# Fitting a minibinder to an Asgard protein's helical face

The surface this binder covers is mostly helical: a stretch of leucines, tyrosines and other nonpolar side chains, with a tryptophan-bearing loop nearby and charged residues at the rim. It belongs to a Metanogen output domain-containing protein from the Asgard group, and the sequence may be just one domain of it.

Target: MPKIENPLLISLYSYYVEKTLSETKSIEEANQRLRELGKEIGQQVYLNTEIVEKTKDNVATREDVAKLIEIIYKVLFDKKPNDIDMKSARGSVRITDDDCVWCQEVNLEGMRGFGYCEVFSGILEAVLEFKDVDAKVFQEMSKATGADSCIWNVRLV

Starting binder: MISKEEIREIIEESGMNPDVLKFFFKPIFDRFLKTGSKDSSDEEDKEFIEMIEAVLEVLEEMQ

Here is the predicted structure of the unmutated complex.
């Protein structure tokens, strides 16, 4: 599987992410700016791909959210996350990916709390917003900063 | 700077949908141009802009 063989795409994303981090006064601000970029991307993806057609309009339960996430993942990355956990924490859905497309070969160890892939968090927030689901999405763990997996939390408001 | 042929090979090997990649990188490019001037004296910023532009051109050609 050639997922590690796209260093150009990773380096372009990485340059933008690191530039964003250097231009902000805190990790939290950097995460927010990446999430806002992700919302813009998510609006384009929702409107211009098969996500609208493949997903149901009435998204009400955590199970509905999990099914939506699977479809988004398939459209964006042509894969499944390793796990979508909707039972361990009230009001949330947790996504685990051991082989995240964007953060393989990236090493930003020591940047605690930095969400290297907060762009994906924003993408999810935008799609959920189109489905009238009130949610906050954030990256809990990133392989880019030393975790064993990338983990996102979808907190239903 | 690598060639358009090499860029196309990298995109194909990634396994990702070219349309998805276009929607991903276009907003990055647009935001960078708005905040990072084309008149920027930073050589790395200019190289980044040129490379993203080349990637977006290849993605358009793959339609």

The binder has 63 residues in three helices, and its second and third helices make most of the contacts. Each step mutates the binder and compares the result with the running best. All structures and outcomes here come from computational predictions assessed at the interface, not from measurements.

## Step 1: F23W, R31H, E44V

With F23W, R31H and E44V, the design ranks lower. In helix 2, W23 keeps most of the phenylalanine's contacts but misses target T49, and H31 gives up the salt bridge to target E40. V44 still meets target Y15, though binder D45 loses a backbone hydrogen bond to it.

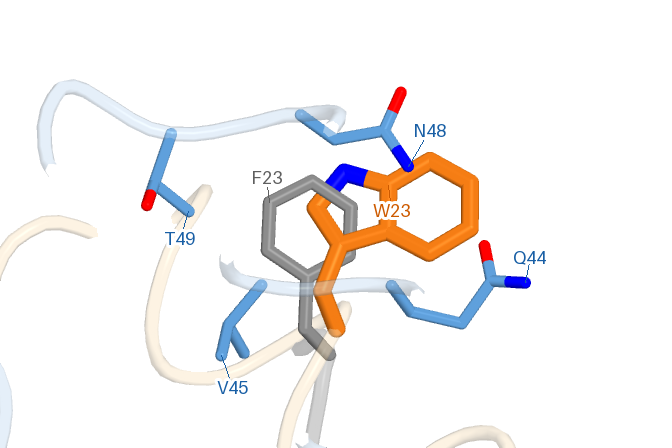
F23W beside target Q44, V45, N48 and T49, with the old side chain gray, the new one orange and the target's residues blue. Throughout, dashed lines are the polar contacts of just the one model drawn; a bond that most other predictions lack is treated as absent in the text.

## Step 2: S14I, F24V, I28W, F32M

S14I, F24V, I28W and F32M make a far poorer predicted binder. V24 retains only target I41 from the phenylalanine's pocket, and M32 lets go of target Y15 and K19. I14 and W28 find new contacts, but the pose shifts, perhaps to accommodate the bulky tryptophan.

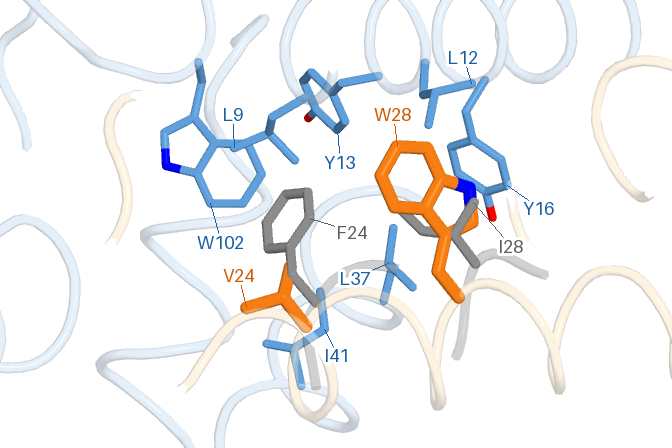
I28W and F24V among target L9, L12, Y13, Y16, I41 and W102.

## Step 3: E13T, I28L, F32Y, M51R

The modelled interface deteriorates sharply with E13T, I28L, F32Y and M51R. L28 keeps the isoleucine's partners and position 13 stays peripheral, but Y32 loses target Y16. In helix 3, R51 abandons target L8 and L12, removing nonpolar cover from both leucines.

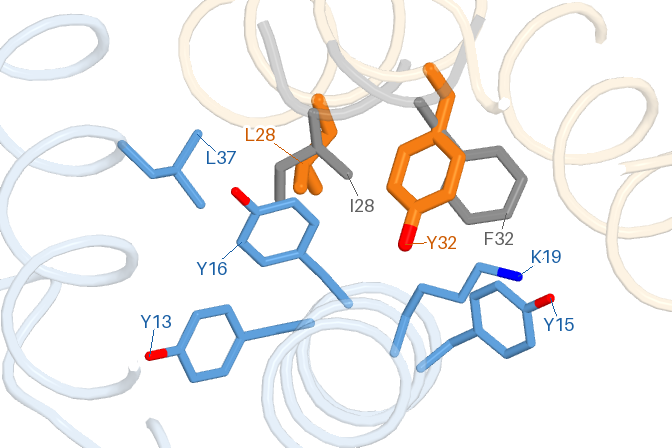
F32Y and I28L near target Y15, Y16, K19 and L37.

## Step 4: S14T, I28T, D42T, F48W

S14T, I28T, D42T and F48W rank much lower. T14 and W48 add contacts, but the loop's T42 cannot keep the aspartate's salt bridge to target K19. T28 also brings a hydroxyl among target L12, Y16 and L37, which may be costly to bury.

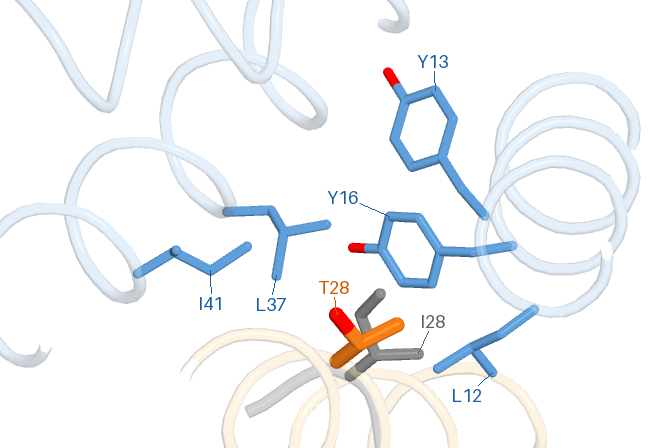
I28T with target L12, Y16 and L37.

## Step 5: I52T

I52T gives a better predicted binder and becomes the running best. The helix 3 isoleucine rested against target L12, which the threonine only grazes, while binder F48 gains target Y16. The smaller side chain may let that neighboring ring settle more fully.

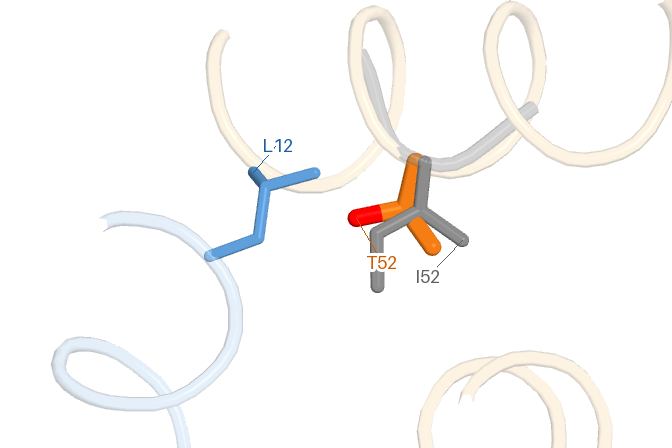
I52T next to target L12.

## Step 6: D45F

D45F alone makes the modelled interaction much weaker. The aspartate in helix 3 formed a salt bridge with target K19 and hydrogen bonds with target Y15, one involving backbone. Phenylalanine keeps none of these and hardly reaches the tyrosine, suggesting that this rim needs a polar partner.

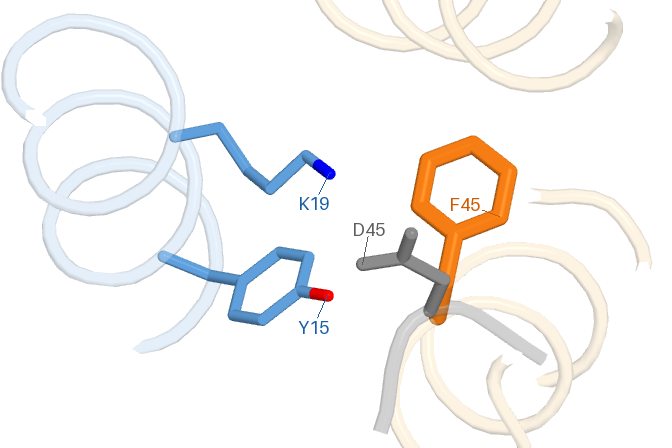
D45F facing target Y15 and K19.

## Step 7: F23Q, F32R, F48Y

After F23Q, F32R and F48Y, the design ranks far lower despite new polar contacts. Q23 hydrogen-bonds to target N48, Y48 to the backbone of target L12, and R32 pairs with target E23. However, R32 puts a positive charge near target K19, whose salt bridge with binder D45 disappears.

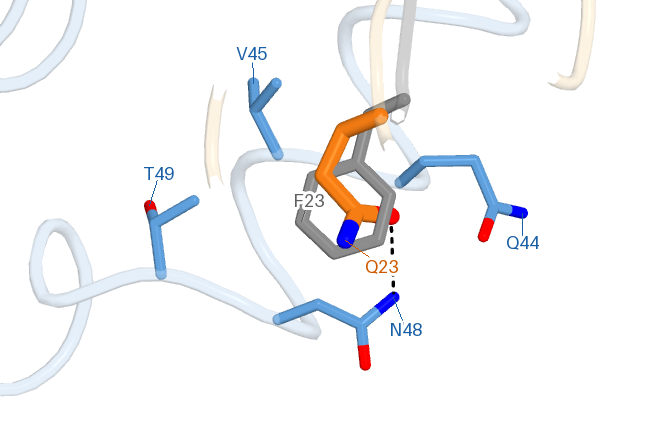
F23Q beside target Q44, V45, N48 and T49.

## Step 8: E13W, G15Y, F24I, F48Q

E13W, G15Y, F24I and F48Q leave a much poorer predicted binder. Neither new aromatic finds a steady partner. I24 holds only target W102, while Q48 keeps target Y15 but loses L12 and Y16, so nonpolar packing thins in two places.

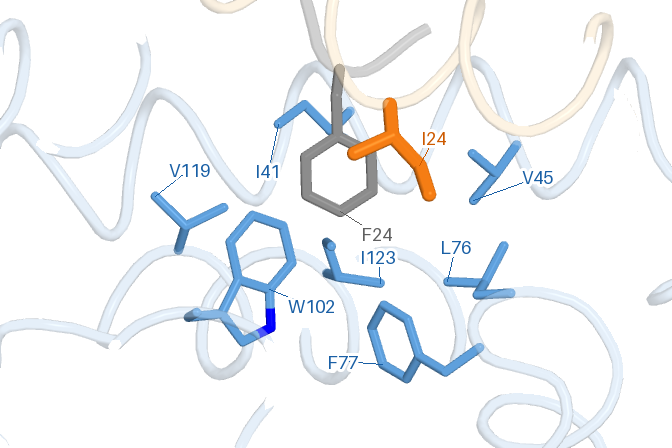
F24I near target I41, L76, W102 and I123.

## Step 9: L21Q, F24Y, E44Y, F48I

With L21Q, F24Y, E44Y and F48I, the modelled interface deteriorates badly. Q21 trades packing against target L9 for a hydrogen bond to target N6, and Y24 loses target W102. Y44 stays on target Y15. I48, like the glutamine before it, touches only that tyrosine, hinting that reach matters here.

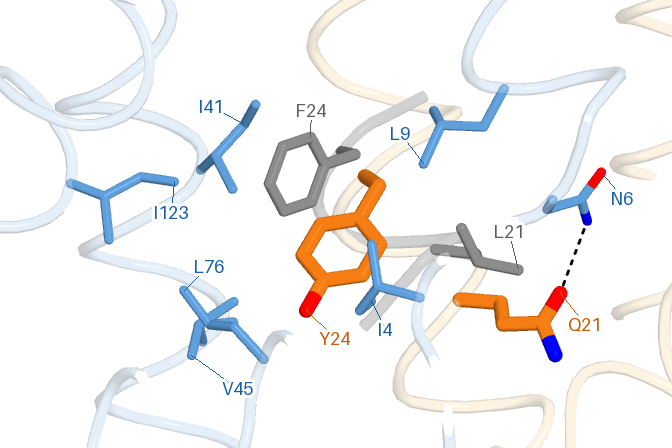
F24Y and L21Q with target N6, L9, I41 and L76.

## Step 10: V20A, P27F, E44D

V20A, P27F and E44D strengthen the modelled interaction, and all three are carried forward. F27 extends the proline's contacts with target E40 and I41 to Q44, while D44 stays against target Y15. A20 moves from target L76 to V45, and the loop's N17 now hydrogen-bonds to the backbone of target V75 and L76. The broader ring and the anchored loop could both contribute.

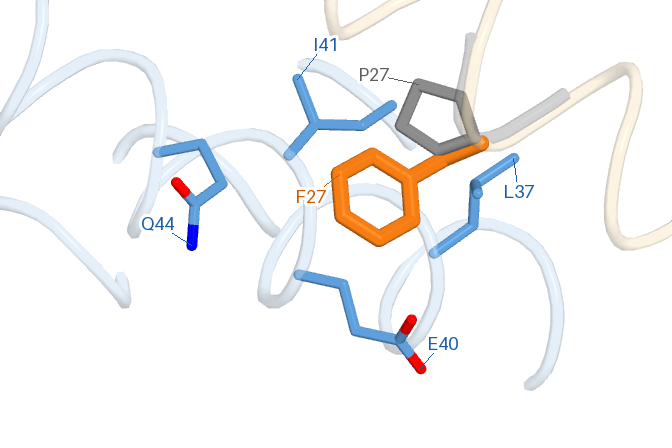
P27F against target E40, I41 and Q44.

## Step 11: N17V, I28V, R31A, F32E

N17V, I28V, R31A and F32E rank far lower, and the prediction finds no reliable binding arrangement. The new contacts are therefore unknown. The replaced residues had anchored the loop, covered target Y13, Y15 and Y16, and paired with target E40.

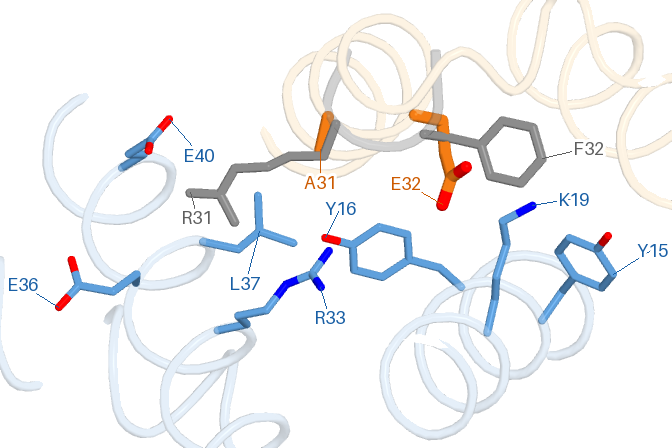
R31A and F32E with target Y15, Y16, K19 and E40.

## Step 12: I28K, R31K, F48L, M51Q

The combination of I28K, R31K, F48L and M51Q is a far poorer predicted binder, again without a trustworthy placement. Putting a charge where isoleucine met target Y13 and Y16 is one plausible cause. Losing the F48 ring from target L12 and Y15 is another.

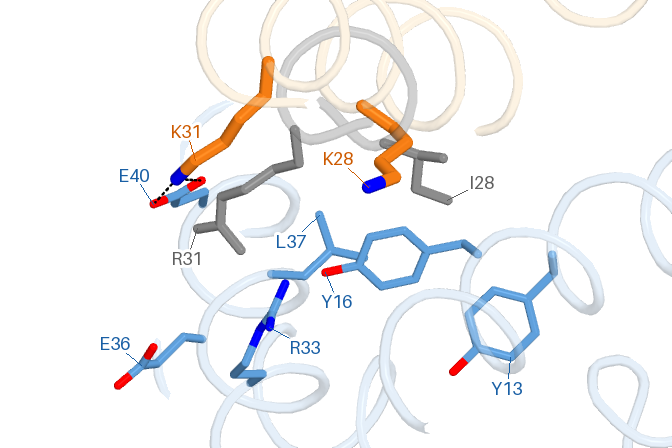
R31K and I28K with target Y13, Y16, L37 and E40.

## Step 13: E13A, N17Q, F24Y, I28V

The modelled interaction gets weaker with E13A, N17Q, F24Y and I28V. Y24 keeps its pocket contacts and A13 remains marginal. The longer Q17, though, swaps both hydrogen bonds to the target backbone for contact with target T49, and the shorter V28 loses target Y13.

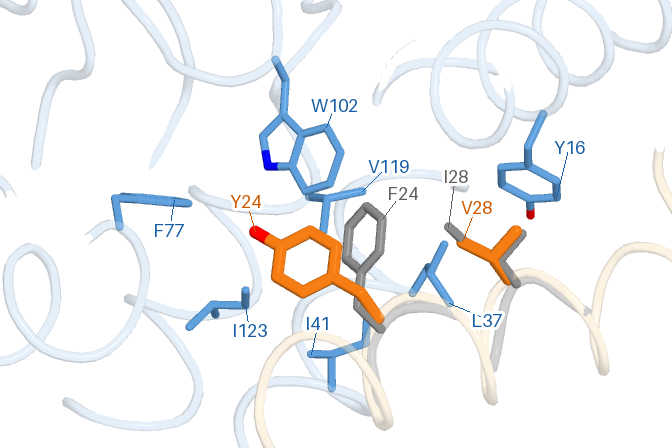
F24Y and I28V among target Y16, I41, W102, V119 and I123.

## Step 14: I10N, F25D, I28Y

I10N, F25D and I28Y drop the design far down the ranking. In helix 1, N10 gains hydrogen bonds to the target backbone, but Y28 leaves target Y16 for L12 and L37. D25 loses target L12 and sets a carboxylate against target L9, probably a poor chemical match.

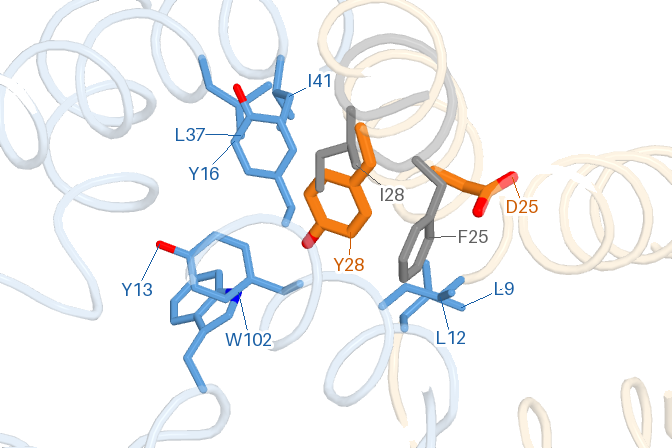
I28Y and F25D near target L9, L12, Y13, Y16 and L37.

## Step 15: R31H, M51E, E53R

R31H, M51E and E53R rank about level with the running best, which stays in place. H31 replaces the salt bridge to target E40 with a hydrogen bond. E51 still lies against target L8, and position 53 has no lasting contact before or after.

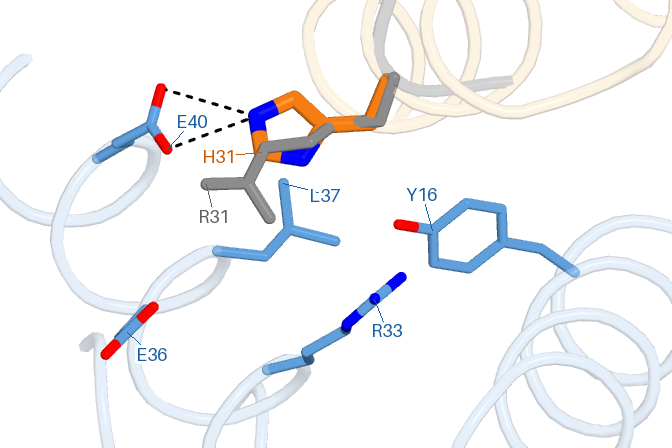
R31H with target Y16, L37 and E40.

## Step 16: R31H

On its own, R31H leaves the modelled interface essentially as good as before, and it is not kept. Histidine preserves the packing against target Y16 and L37 and hydrogen-bonds to target E40. In this design, a full salt bridge seems optional while that polar link survives.

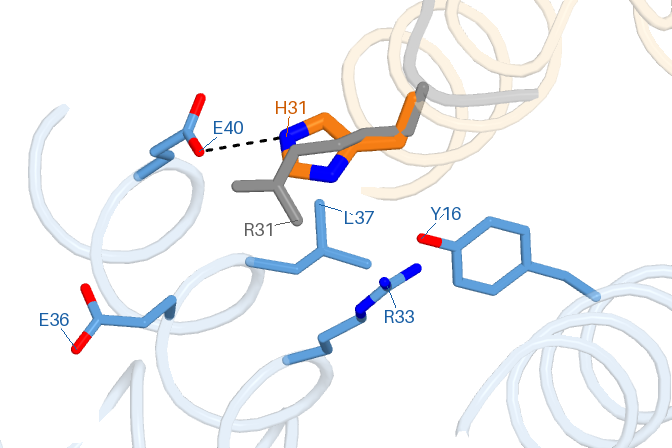
The single R31H mutation beside target Y16, L37 and E40.

## Step 17: D19K, F24T, K34E, M51E

With D19K, F24T, K34E and M51E, the design ranks higher and becomes the running best. T24 keeps target I41 and W102 but loses Y13 and V119, and E51 moves from target L8 to L12. K19 and E34 in the binder have little or no target contact. Helix 1 gains packing on target N6, P7 and L8, though the contacts do not clearly explain the improvement.

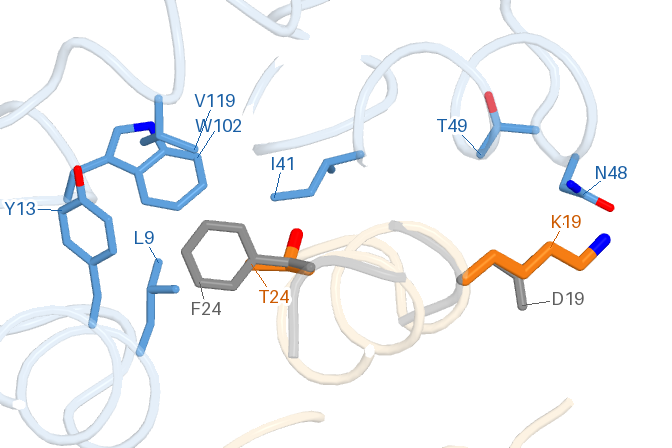
F24T and D19K with target I41, N48, T49 and W102.

## Step 18: M16L, P18V, R31H

M16L, P18V and R31H make a poorer predicted binder. The loop's methionine touched target N6, L9, F77 and V101, whereas leucine keeps only F77. V18 makes no steady contact, and neighboring N17 loses its hydrogen bond to target V75. Since R31H was neutral earlier, the mutations around the loop are the likelier cause.

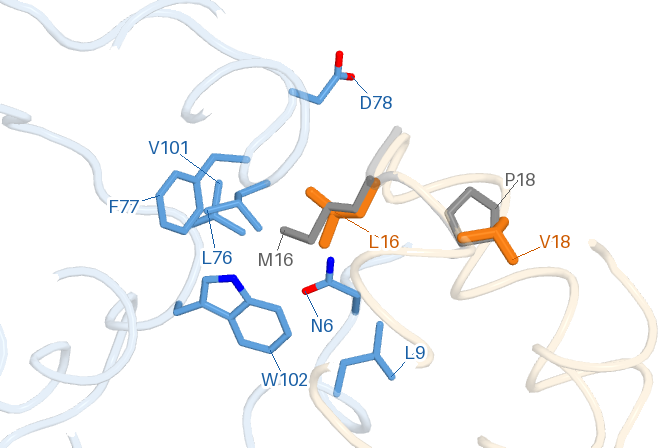
M16L and P18V near target N6, L9, F77 and V101.

## Step 19: F23L, F25L, F27L

The modelled interaction weakens with F23L, F25L and F27L, all in helix 2. L23 exchanges target N48 for V45, L25 loses target L8 and L9, and L27 loses target Q44. Leucine remains nonpolar but apparently cannot cover as much surface as these rings.

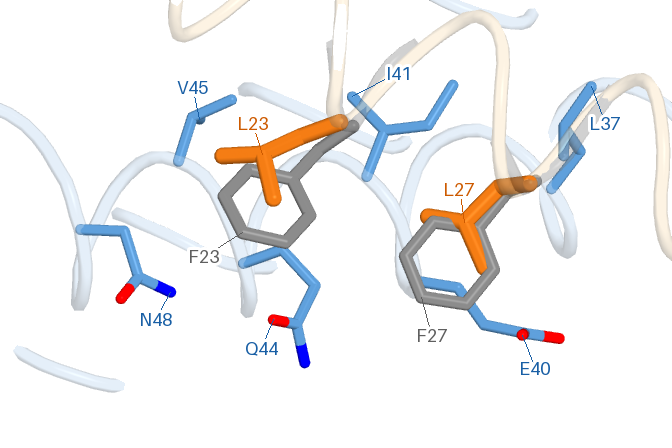
F27L and F23L along target E40, I41, Q44, V45 and N48.

## What this target wants from a binder

The overall best design comes from step 17. It carries D19K, V20A, F24T, P27F, K34E, E44D, M51E and I52T, ranks far above the start, and has a confidently predicted interface.

Final binder: MISKEEIREIIEESGMNPKALKFTFKFIFDRFLETGSKDSSDEDDKEFIEETEAVLEVLEEMQ

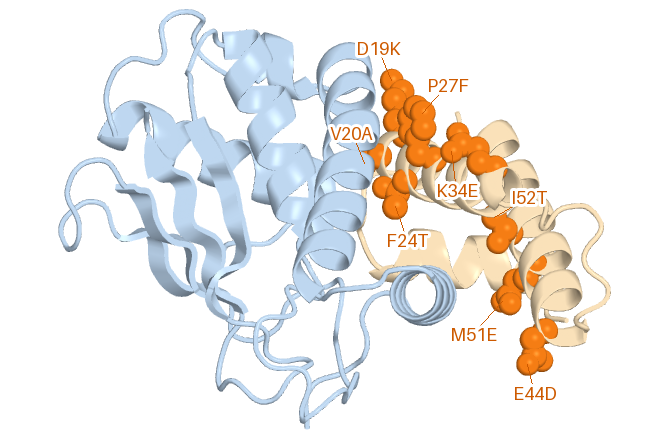
The final complex, with the target pale blue, the binder pale orange and side chains that differ from the start as orange spheres.

The predictions favor broad nonpolar coverage: binder F25 and F48 over the target's leucine patch around L12, F32 on target Y15, and F23 and F27 along the helix bearing target Q44. Binder I28 fits against target Y13, Y16 and L37. Every replacement at 28, 32 or 48 ranks lower, though always alongside other mutations.

At the edges, the models favor binder D45 pairing with target Y15 and K19, and arginine or histidine at 31 facing target E40. In the loop, they favor M16 for reach and N17 for hydrogen bonds to the target backbone.

Bigger is not always better: threonine is preferred to isoleucine at binder position 52, and the best design also has threonine at 24. The clearest thing to avoid is trading D45's polar contacts for a nonpolar ring. The combined mutations also argue against charges at binder positions 25, 28 and 32, and against shrinking several helix 2 phenylalanines at once.